The target is outer membrane protein assembly factor BamE from Parvibium lacunae.

Target sequence: MGILAWLLGGCSDLARELDPFMQLKSGMSGAQVIDKVGPPQYQQAMPTGEIRWDYTLGPEGQQNYFLWFDGTLNFQRLEPLLSRQNFSQIHTGMTAMAVREKLGPYFYERVYPFKEGVTREWRFADTPSSQTELFYIEFDAQERVQATGYRPDPRQEHG

Starting binder sequence: MIYIFMNPKGNGPLIILPDGKVIIVKPSSFPYIEDLTVEEAKERLKEEFEEVVKTLKEAGVSEKTIEKAKKIFEEKLKEYKDPEGPLIFLKVEE

Backbone model:
Amino acid sequence: MGILAWLLGGCSDLARELDPFMQLKSGMSGAQVIDKVGPPQYQQAMPTGEIRWDYTLGPEGQQNYFLWFDGTLNFQRLEPLLSRQNFSQIHTGMTAMAVREKLGPYFYERVYPFKEGVTREWRFADTPSSQTELFYIEFDAQERVQATGYRPDPRQEHG
Amino acid sequence: MIYIFMNPKGNGPLIILPDGKVIIVKPSSFPYIEDLTVEEAKERLKEEFEEVVKTLKEAGVSEKTIEKAKKIFEEKLKEYKDPEGPLIFLKVEE
Repeated sequence: MGILAWLLGGCSDLARELDPFMQLKSGMSGAQVIDKVGPPQYQQAMPTGEIRWDYTLGPEGQQNYFLWFDGTLNFQRLEPLLSRQNFSQIHTGMTAMAVREKLGPYFYERVYPFKEGVTREWRFADTPSSQTELFYIEFDAQERVQATGYRPDPRQEHG
Repeated sequence: MIYIFMNPKGNGPLIILPDGKVIIVKPSSFPYIEDLTVEEAKERLKEEFEEVVKTLKEAGVSEKTIEKAKKIFEEKLKEYKDPEGPLIFLKVEE
């Protein structure tokens, strides 16, 4: 339901500025958030008493979000995860779990011949109207970050 | 309206009662470590739903409403095919 409201973008460029996640306001109840953006993909109760809802727009979208709630499930703030600032915080030796906590679920996983680890990818754009790119992380066999980089989104090269 | 969220790999179920009260059934700190088959995930979801039913009863939810929740859960479980996909979400009318 929330994804459908977001997808009204076929009507005008204004629809990209009306991202339903950007419409969330501090103090909304969990039920109101669900009505706006749909249910989360994951939920985690934090030791601090906060509740975190994880949303992924992958593999077709270009963002992951953490939504932060207080202990009575009143919405506090939205945290967009896919940005160059967050990508710059990914360093060699980080575990896949630590990466997941910074960027949310990967959109693609690739395995190459003669390579022991996997490469994981996230689609993003610098602004809603920017062309999309892929941020990639090469992991070693122990699922620790070995290298990172950017490459053009193949879907953008055709359009 | 009662909302119920279940994910076999995440924290335990969360319930939103009609008055807005929130119950977290079995919180966990390690939601992303396990690789589950579809069948393993379904067995966990069944176990979690048993705890949901107990929690709804303790919260005073009617047996009629609980039977609606069971029916919706069974329908969602039949369609469950991807343990890496989104959580199971039930929207239950009183």

Every structure described here, and every gain, loss or lack of change in binding, is a computational estimate rather than a measurement.

Step 1 makes two replacements in the starting binder, Y3E and P31Q. Y3, on the first strand, rests against A31 in a target helix, while loop residue P31 has no consistent contact with the target. Predicted binding is reduced, and the starting design remains the running best. The variant cannot be placed reliably on the target, so its contacts are unknown. Exchanging an aromatic ring for a charge may be costly here, but removing the proline could also matter.

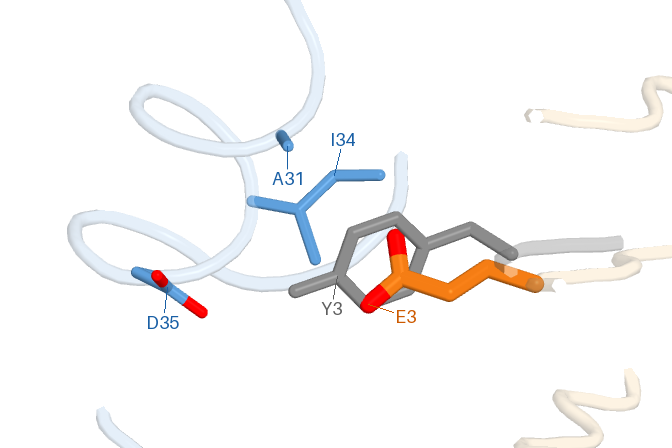
Y3E beside target A31, I34 and D35, with the old side chain in gray, the new one in orange and target residues in blue. In every panel, a dashed line is a polar contact in that particular model; the discussion ignores those that don't recur across predictions.

Step 2 combines N7Q, K9F and L87M, all in binder loops. N7 hydrogen-bonds to the backbone of target Q41 and lies against Y42, K9 makes no lasting contact, and L87 sits on target P40 and Q41. The combination is predicted to be beneficial and becomes the running best. Q7 bonds to the backbone of target Q43 instead. M87 stretches along target P40 through Q43 and forms a main-chain hydrogen bond with Q41, while F9 has no stable partner in this model. Longer or more flexible side chains may follow this target segment better, though the three effects cannot be separated.

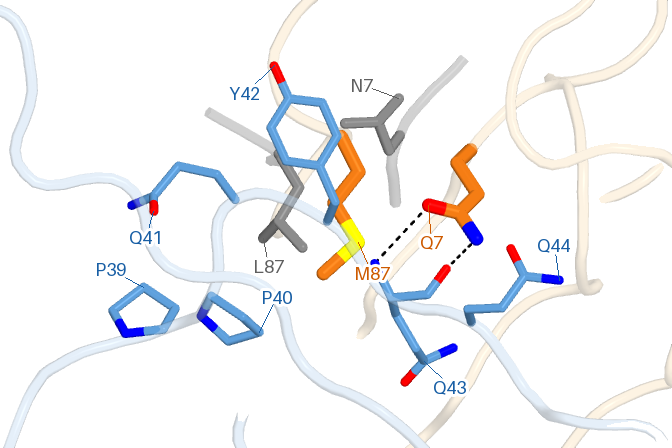
L87M and N7Q alongside target residues P39 through Q44.

Step 3 tests F5P with E84S. On the binder's first strand, F5 covers target I34, P40 and W53, and the backbone of loop residue E84 bonds to target Y42. Predicted binding is sharply reduced, so neither replacement is kept. No dependable bound arrangement emerges. Proline removes a large hydrophobic side chain and a backbone NH, which could disturb both the interface and the strand, although E84S may contribute.

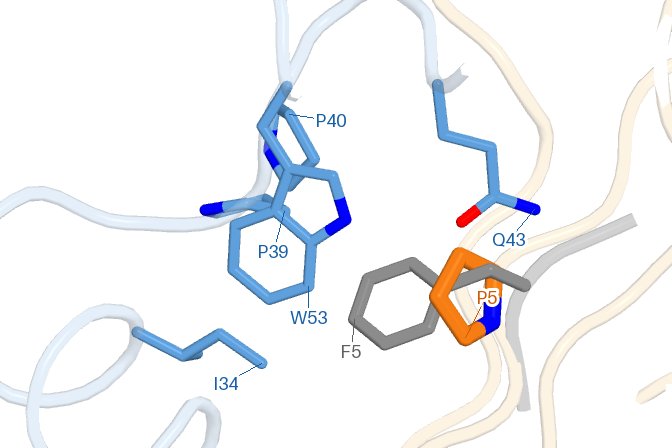
F5P with target I34, P39, P40, Q43 and W53.

Step 4 introduces Y32P and M87S. Binder Y32, in a loop, contacts target Y42 and R100 and hydrogen-bonds to D54, while M87 runs along target P40 through Q43. Predicted binding is improved, and both replacements carry forward. P32 has no regular contact with the target. S87 gives up the methionine's packing but keeps the main-chain bond to target Q41 and adds hydrogen bonding to that residue's backbone. This polar attachment, or a stiffer loop at P32, may outweigh the lost packing.

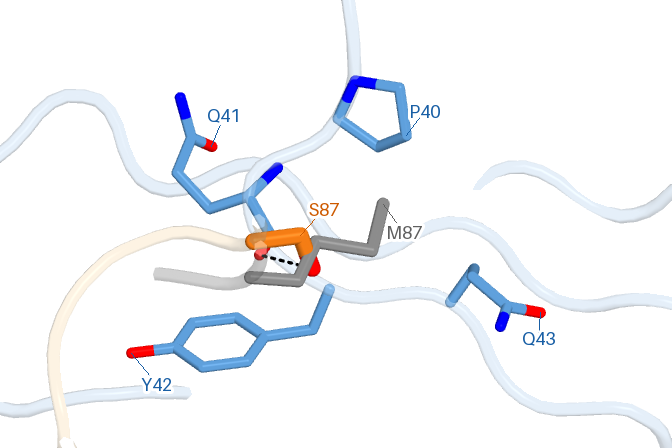
M87S next to target P40, Q41, Y42 and Q43.

Step 5 is the single replacement F5L. In the running best, binder F5 touches target I34, P39, P40 and W53. The change is predicted to be beneficial, making this the new running best. L5 contacts only target P40 and W53, and binder Q7 now settles against target Q43. Leucine remains hydrophobic but is less bulky, so it may fit this patch more comfortably and let the neighboring loop seat better.

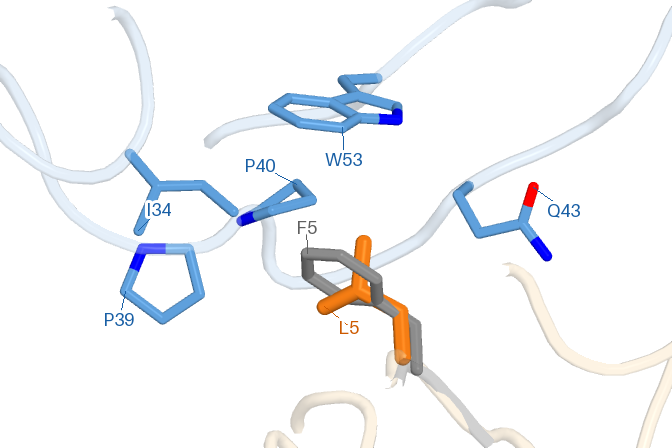
F5L among target I34, P39, P40, Q43 and W53.

Step 6 pairs G85N with F89M. Binder loop residue G85 only grazes target Q41 and Y42, whereas F89, on the fourth strand, lies against target I34 and P39. Predicted binding is reduced, and the pair is dropped. M89 keeps the same partners, N85 brushes target Q41 and T56, and the backbone bond from binder E84 to target Y42 disappears. A flexible methionine may cover the nonpolar surface less well than a flat ring, or asparagine may shift the loop.

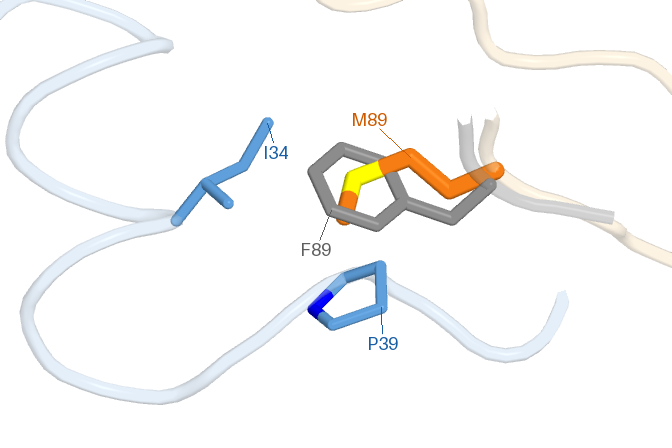
F89M facing target I34 and P39.

Step 7 makes F9W and F89Y. In the running best, binder F9 leans on target Y42, and F89 on target I34 and P39. Together the replacements are predicted to be deleterious, and both phenylalanines stay. The new rings retain these partners, but binder E84 again loses its backbone bond to target Y42. The added hydroxyl at 89 may suit a nonpolar site poorly, or the larger ring at 9 may be awkward. The contacts do not say which.

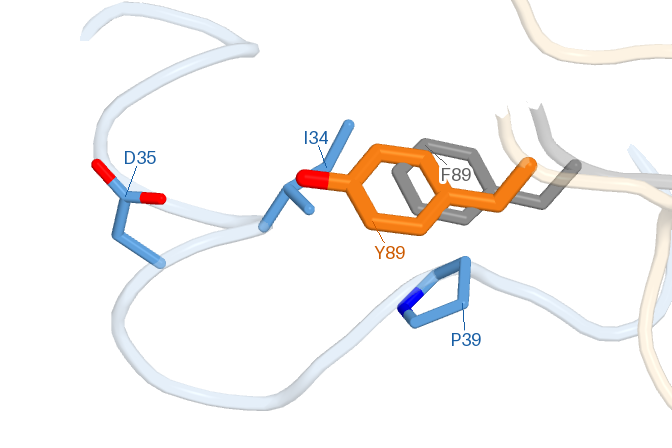
F89Y near target I34, D35 and P39.

Step 8 tests Y3D alone. Binder Y3 now lies against A31 and I34 of the target helix and hydrogen-bonds to its D35. With this replacement predicted binding is reduced, so Y3 is retained. D3 scarcely reaches target A31 and I34, and a new salt bridge between binder K91 and target D35 does not compensate. Aspartate probably offers too little nonpolar surface and puts a negative charge near D35, a reading that also fits the glutamate in step 1.

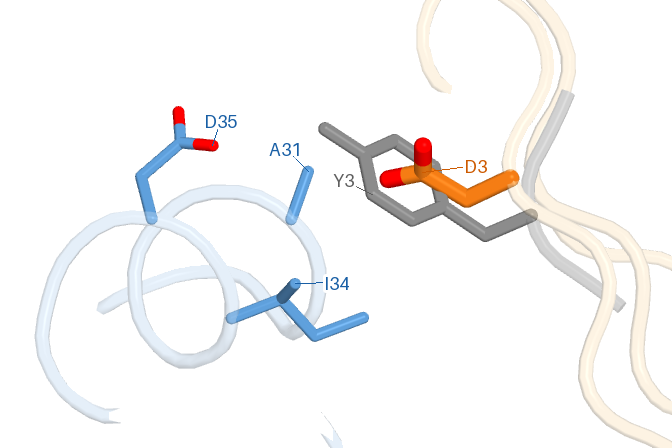
Y3D beside target A31, I34 and D35.

Step 9 makes F89W, changing only the binder ring that meets target I34 and P39. The replacement is predicted to be strongly deleterious and is discarded. W89 still touches both residues, but contacts vanish elsewhere: binder I16 leaves target G30, and the backbone bonds from binder E84 to target Y42 and from binder S87 to target Q41 are lost. The larger indole likely props the binder away from the surface.

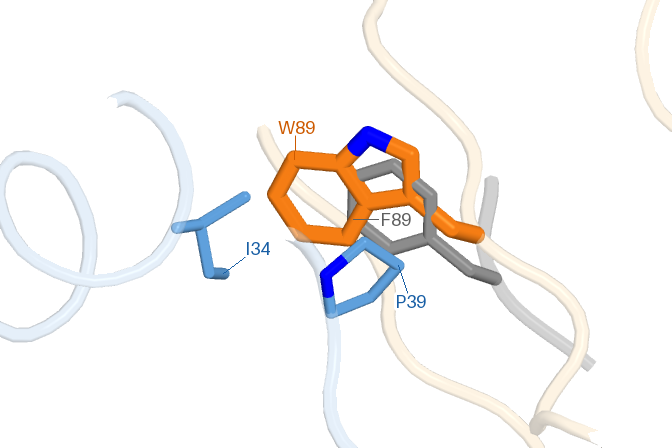
F89W with target I34 and P39.

Step 10 combines L5H and P13N. Binder L5 rests on target P40 and W53, and loop residue P13 lightly touches target Q43. Predicted binding is greatly reduced, leaving the running best as it was. H5 contacts target P40 and Q43 but no longer W53, and N13 makes no persistent contact. A polar imidazole is probably a poor match for the hydrophobic patch, though losing the proline may also loosen the loop.

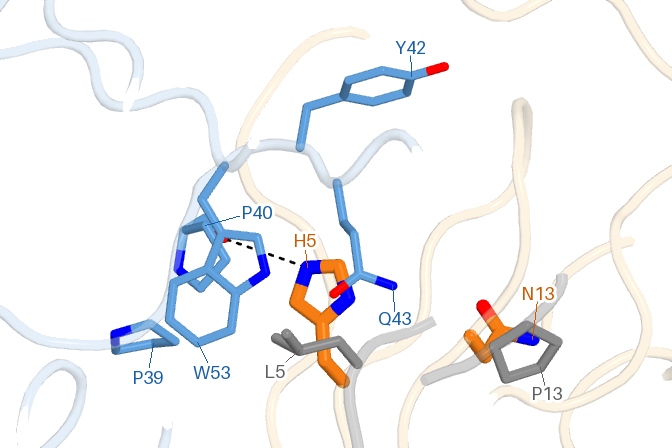
L5H and P13N with target P39, P40, Y42, Q43 and W53.

Step 11 tries V22L with G85N. V22, on the binder's third strand, meets target L73, and G85 skims target Q41 and Y42. The pair is predicted to be deleterious and is not carried forward. L22 reaches target T72 as well as L73, while N85 hardly engages Q41. Despite some new contacts elsewhere, binder L5 loses target W53, binder I24 loses target I51, and binder E84 loses its bond to target Y42. The longer leucine may displace the sheet, but G85N, shared with step 6, could also be responsible.

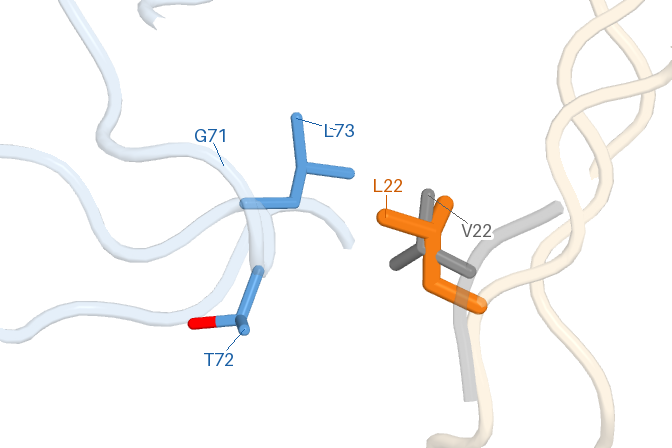
V22L next to target G71, T72 and L73.

Step 12 applies Q7N and F9K, restoring the starting residues at both positions. Binder Q7 lies against target Q43 and bonds to its backbone, and F9 contacts target Y42. Predicted binding is reduced by a large margin, so Q7 and F9 remain. N7 returns to the backbone of target Q41, both new residues touch Y42, and binder N11 loses target A45. This supports Q7 and F9 as a pair without crediting either alone. Glutamine's extra reach and an aromatic partner for Y42 are both plausible advantages.

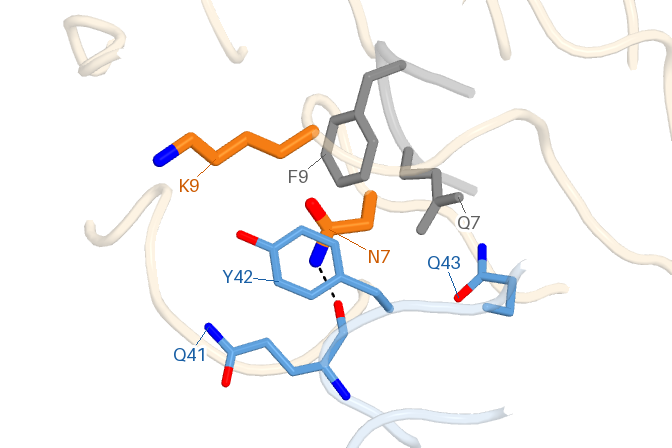
Q7N and F9K alongside target Q41, Y42 and Q43.

Step 13 makes G85F and S87M. Binder G85 has only glancing contact with target Q41 and Y42, while S87 hydrogen-bonds to the Q41 backbone. Predicted binding is improved, and this becomes the running best. F85 lies against target Q41, and M87 again spans P40 through Q43. Binder E84 switches its backbone bond from target Y42 to Q41, and binder K91 forms a salt bridge with target D35. Broader coverage of this segment may explain the gain. Position 87 has now changed in both directions in improved designs, always with other replacements, so methionine cannot be ranked against serine.

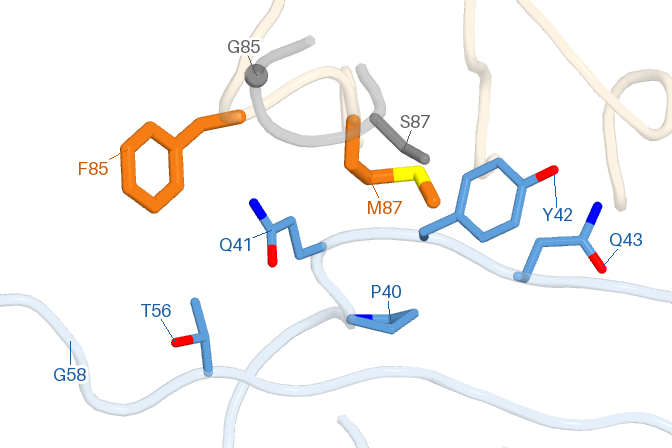
S87M and G85F with target P40, Q41, Y42, Q43, T56 and G58.

Step 14 tests F89V, at the binder position that covers target I34 and P39. The effect is predicted to be severely deleterious, and F89 stays. V89 keeps target P39 but no longer reaches I34. Valine appears too short to bridge the two. Taken with the tryptophan result, this suggests a narrow size preference that phenylalanine meets.

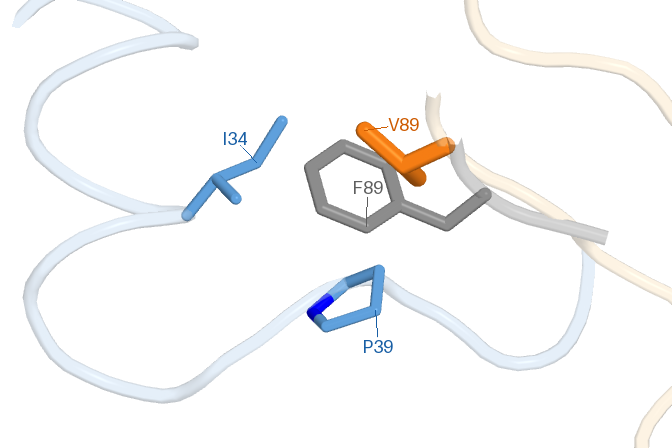
F89V facing target I34 and P39.

Step 15 makes L5A, where binder L5 contacts target P40 and W53. Predicted binding is markedly reduced, and the replacement is not kept. A5 holds no consistent contact with the target, and the salt bridge from binder K91 to target D35 disappears. A methyl group probably leaves the patch unfilled, so the benefit of trimming phenylalanine to leucine does not extend to alanine.

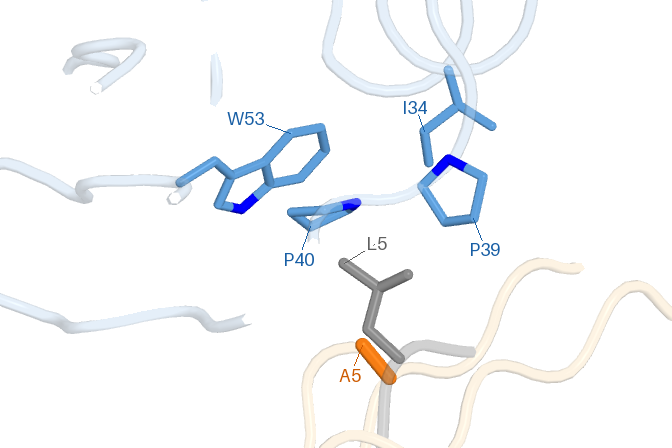
L5A with target I34, P39, P40 and W53.

The best design overall comes from step 13 and differs from the start by F5L, N7Q, K9F, Y32P, G85F and L87M. Its predicted binding is greatly improved over the starting binder, and its interface is modelled with confidence.

Final binder sequence: MIYILMQPFGNGPLIILPDGKVIIVKPSSFPPIEDLTVEEAKERLKEEFEEVVKTLKEAGVSEKTIEKAKKIFEEKLKEYKDPEFPMIFLKVEE

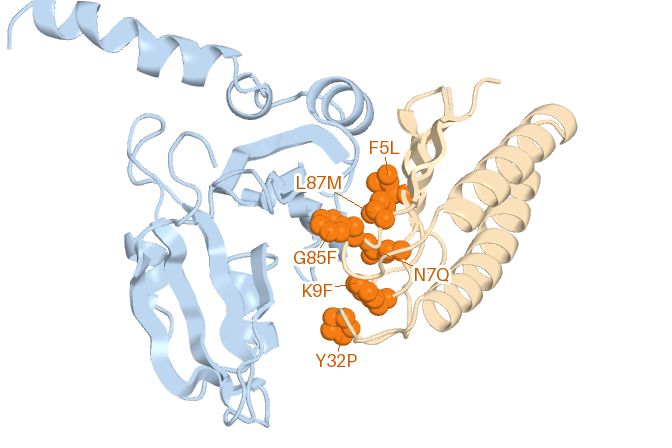
The whole final complex, with the target in pale blue, the binder in pale orange and side chains that differ from the start as orange spheres.

For this target, the predictions favor hydrophobic side chains of well-matched size on the binder's strands: leucine at 5 against target P40 and W53, and phenylalanine at 89 across target I34 and P39. Tyrosine at binder position 3 suits the target helix, covering A31 and I34 while hydrogen-bonding to D35. Binder L14, I16 and V22 add nonpolar contact around target L73, although only position 22 is varied here.

Along target P40 through A45, the predictions favor binder loops that combine packing with hydrogen bonds to the target backbone. Q7 with F9 serves Q43 and Y42, and F85 with M87 covers Q41 and its neighbors, with the evidence applying to each pair jointly.

The clearest things to avoid, by these predictions, are aspartate at binder position 3, alanine at 5, and either valine or tryptophan at 89. Glutamate at 3, proline or histidine at 5, asparagine at 85, and methionine or tyrosine at 89 are also suspect, but each is tested only alongside another replacement.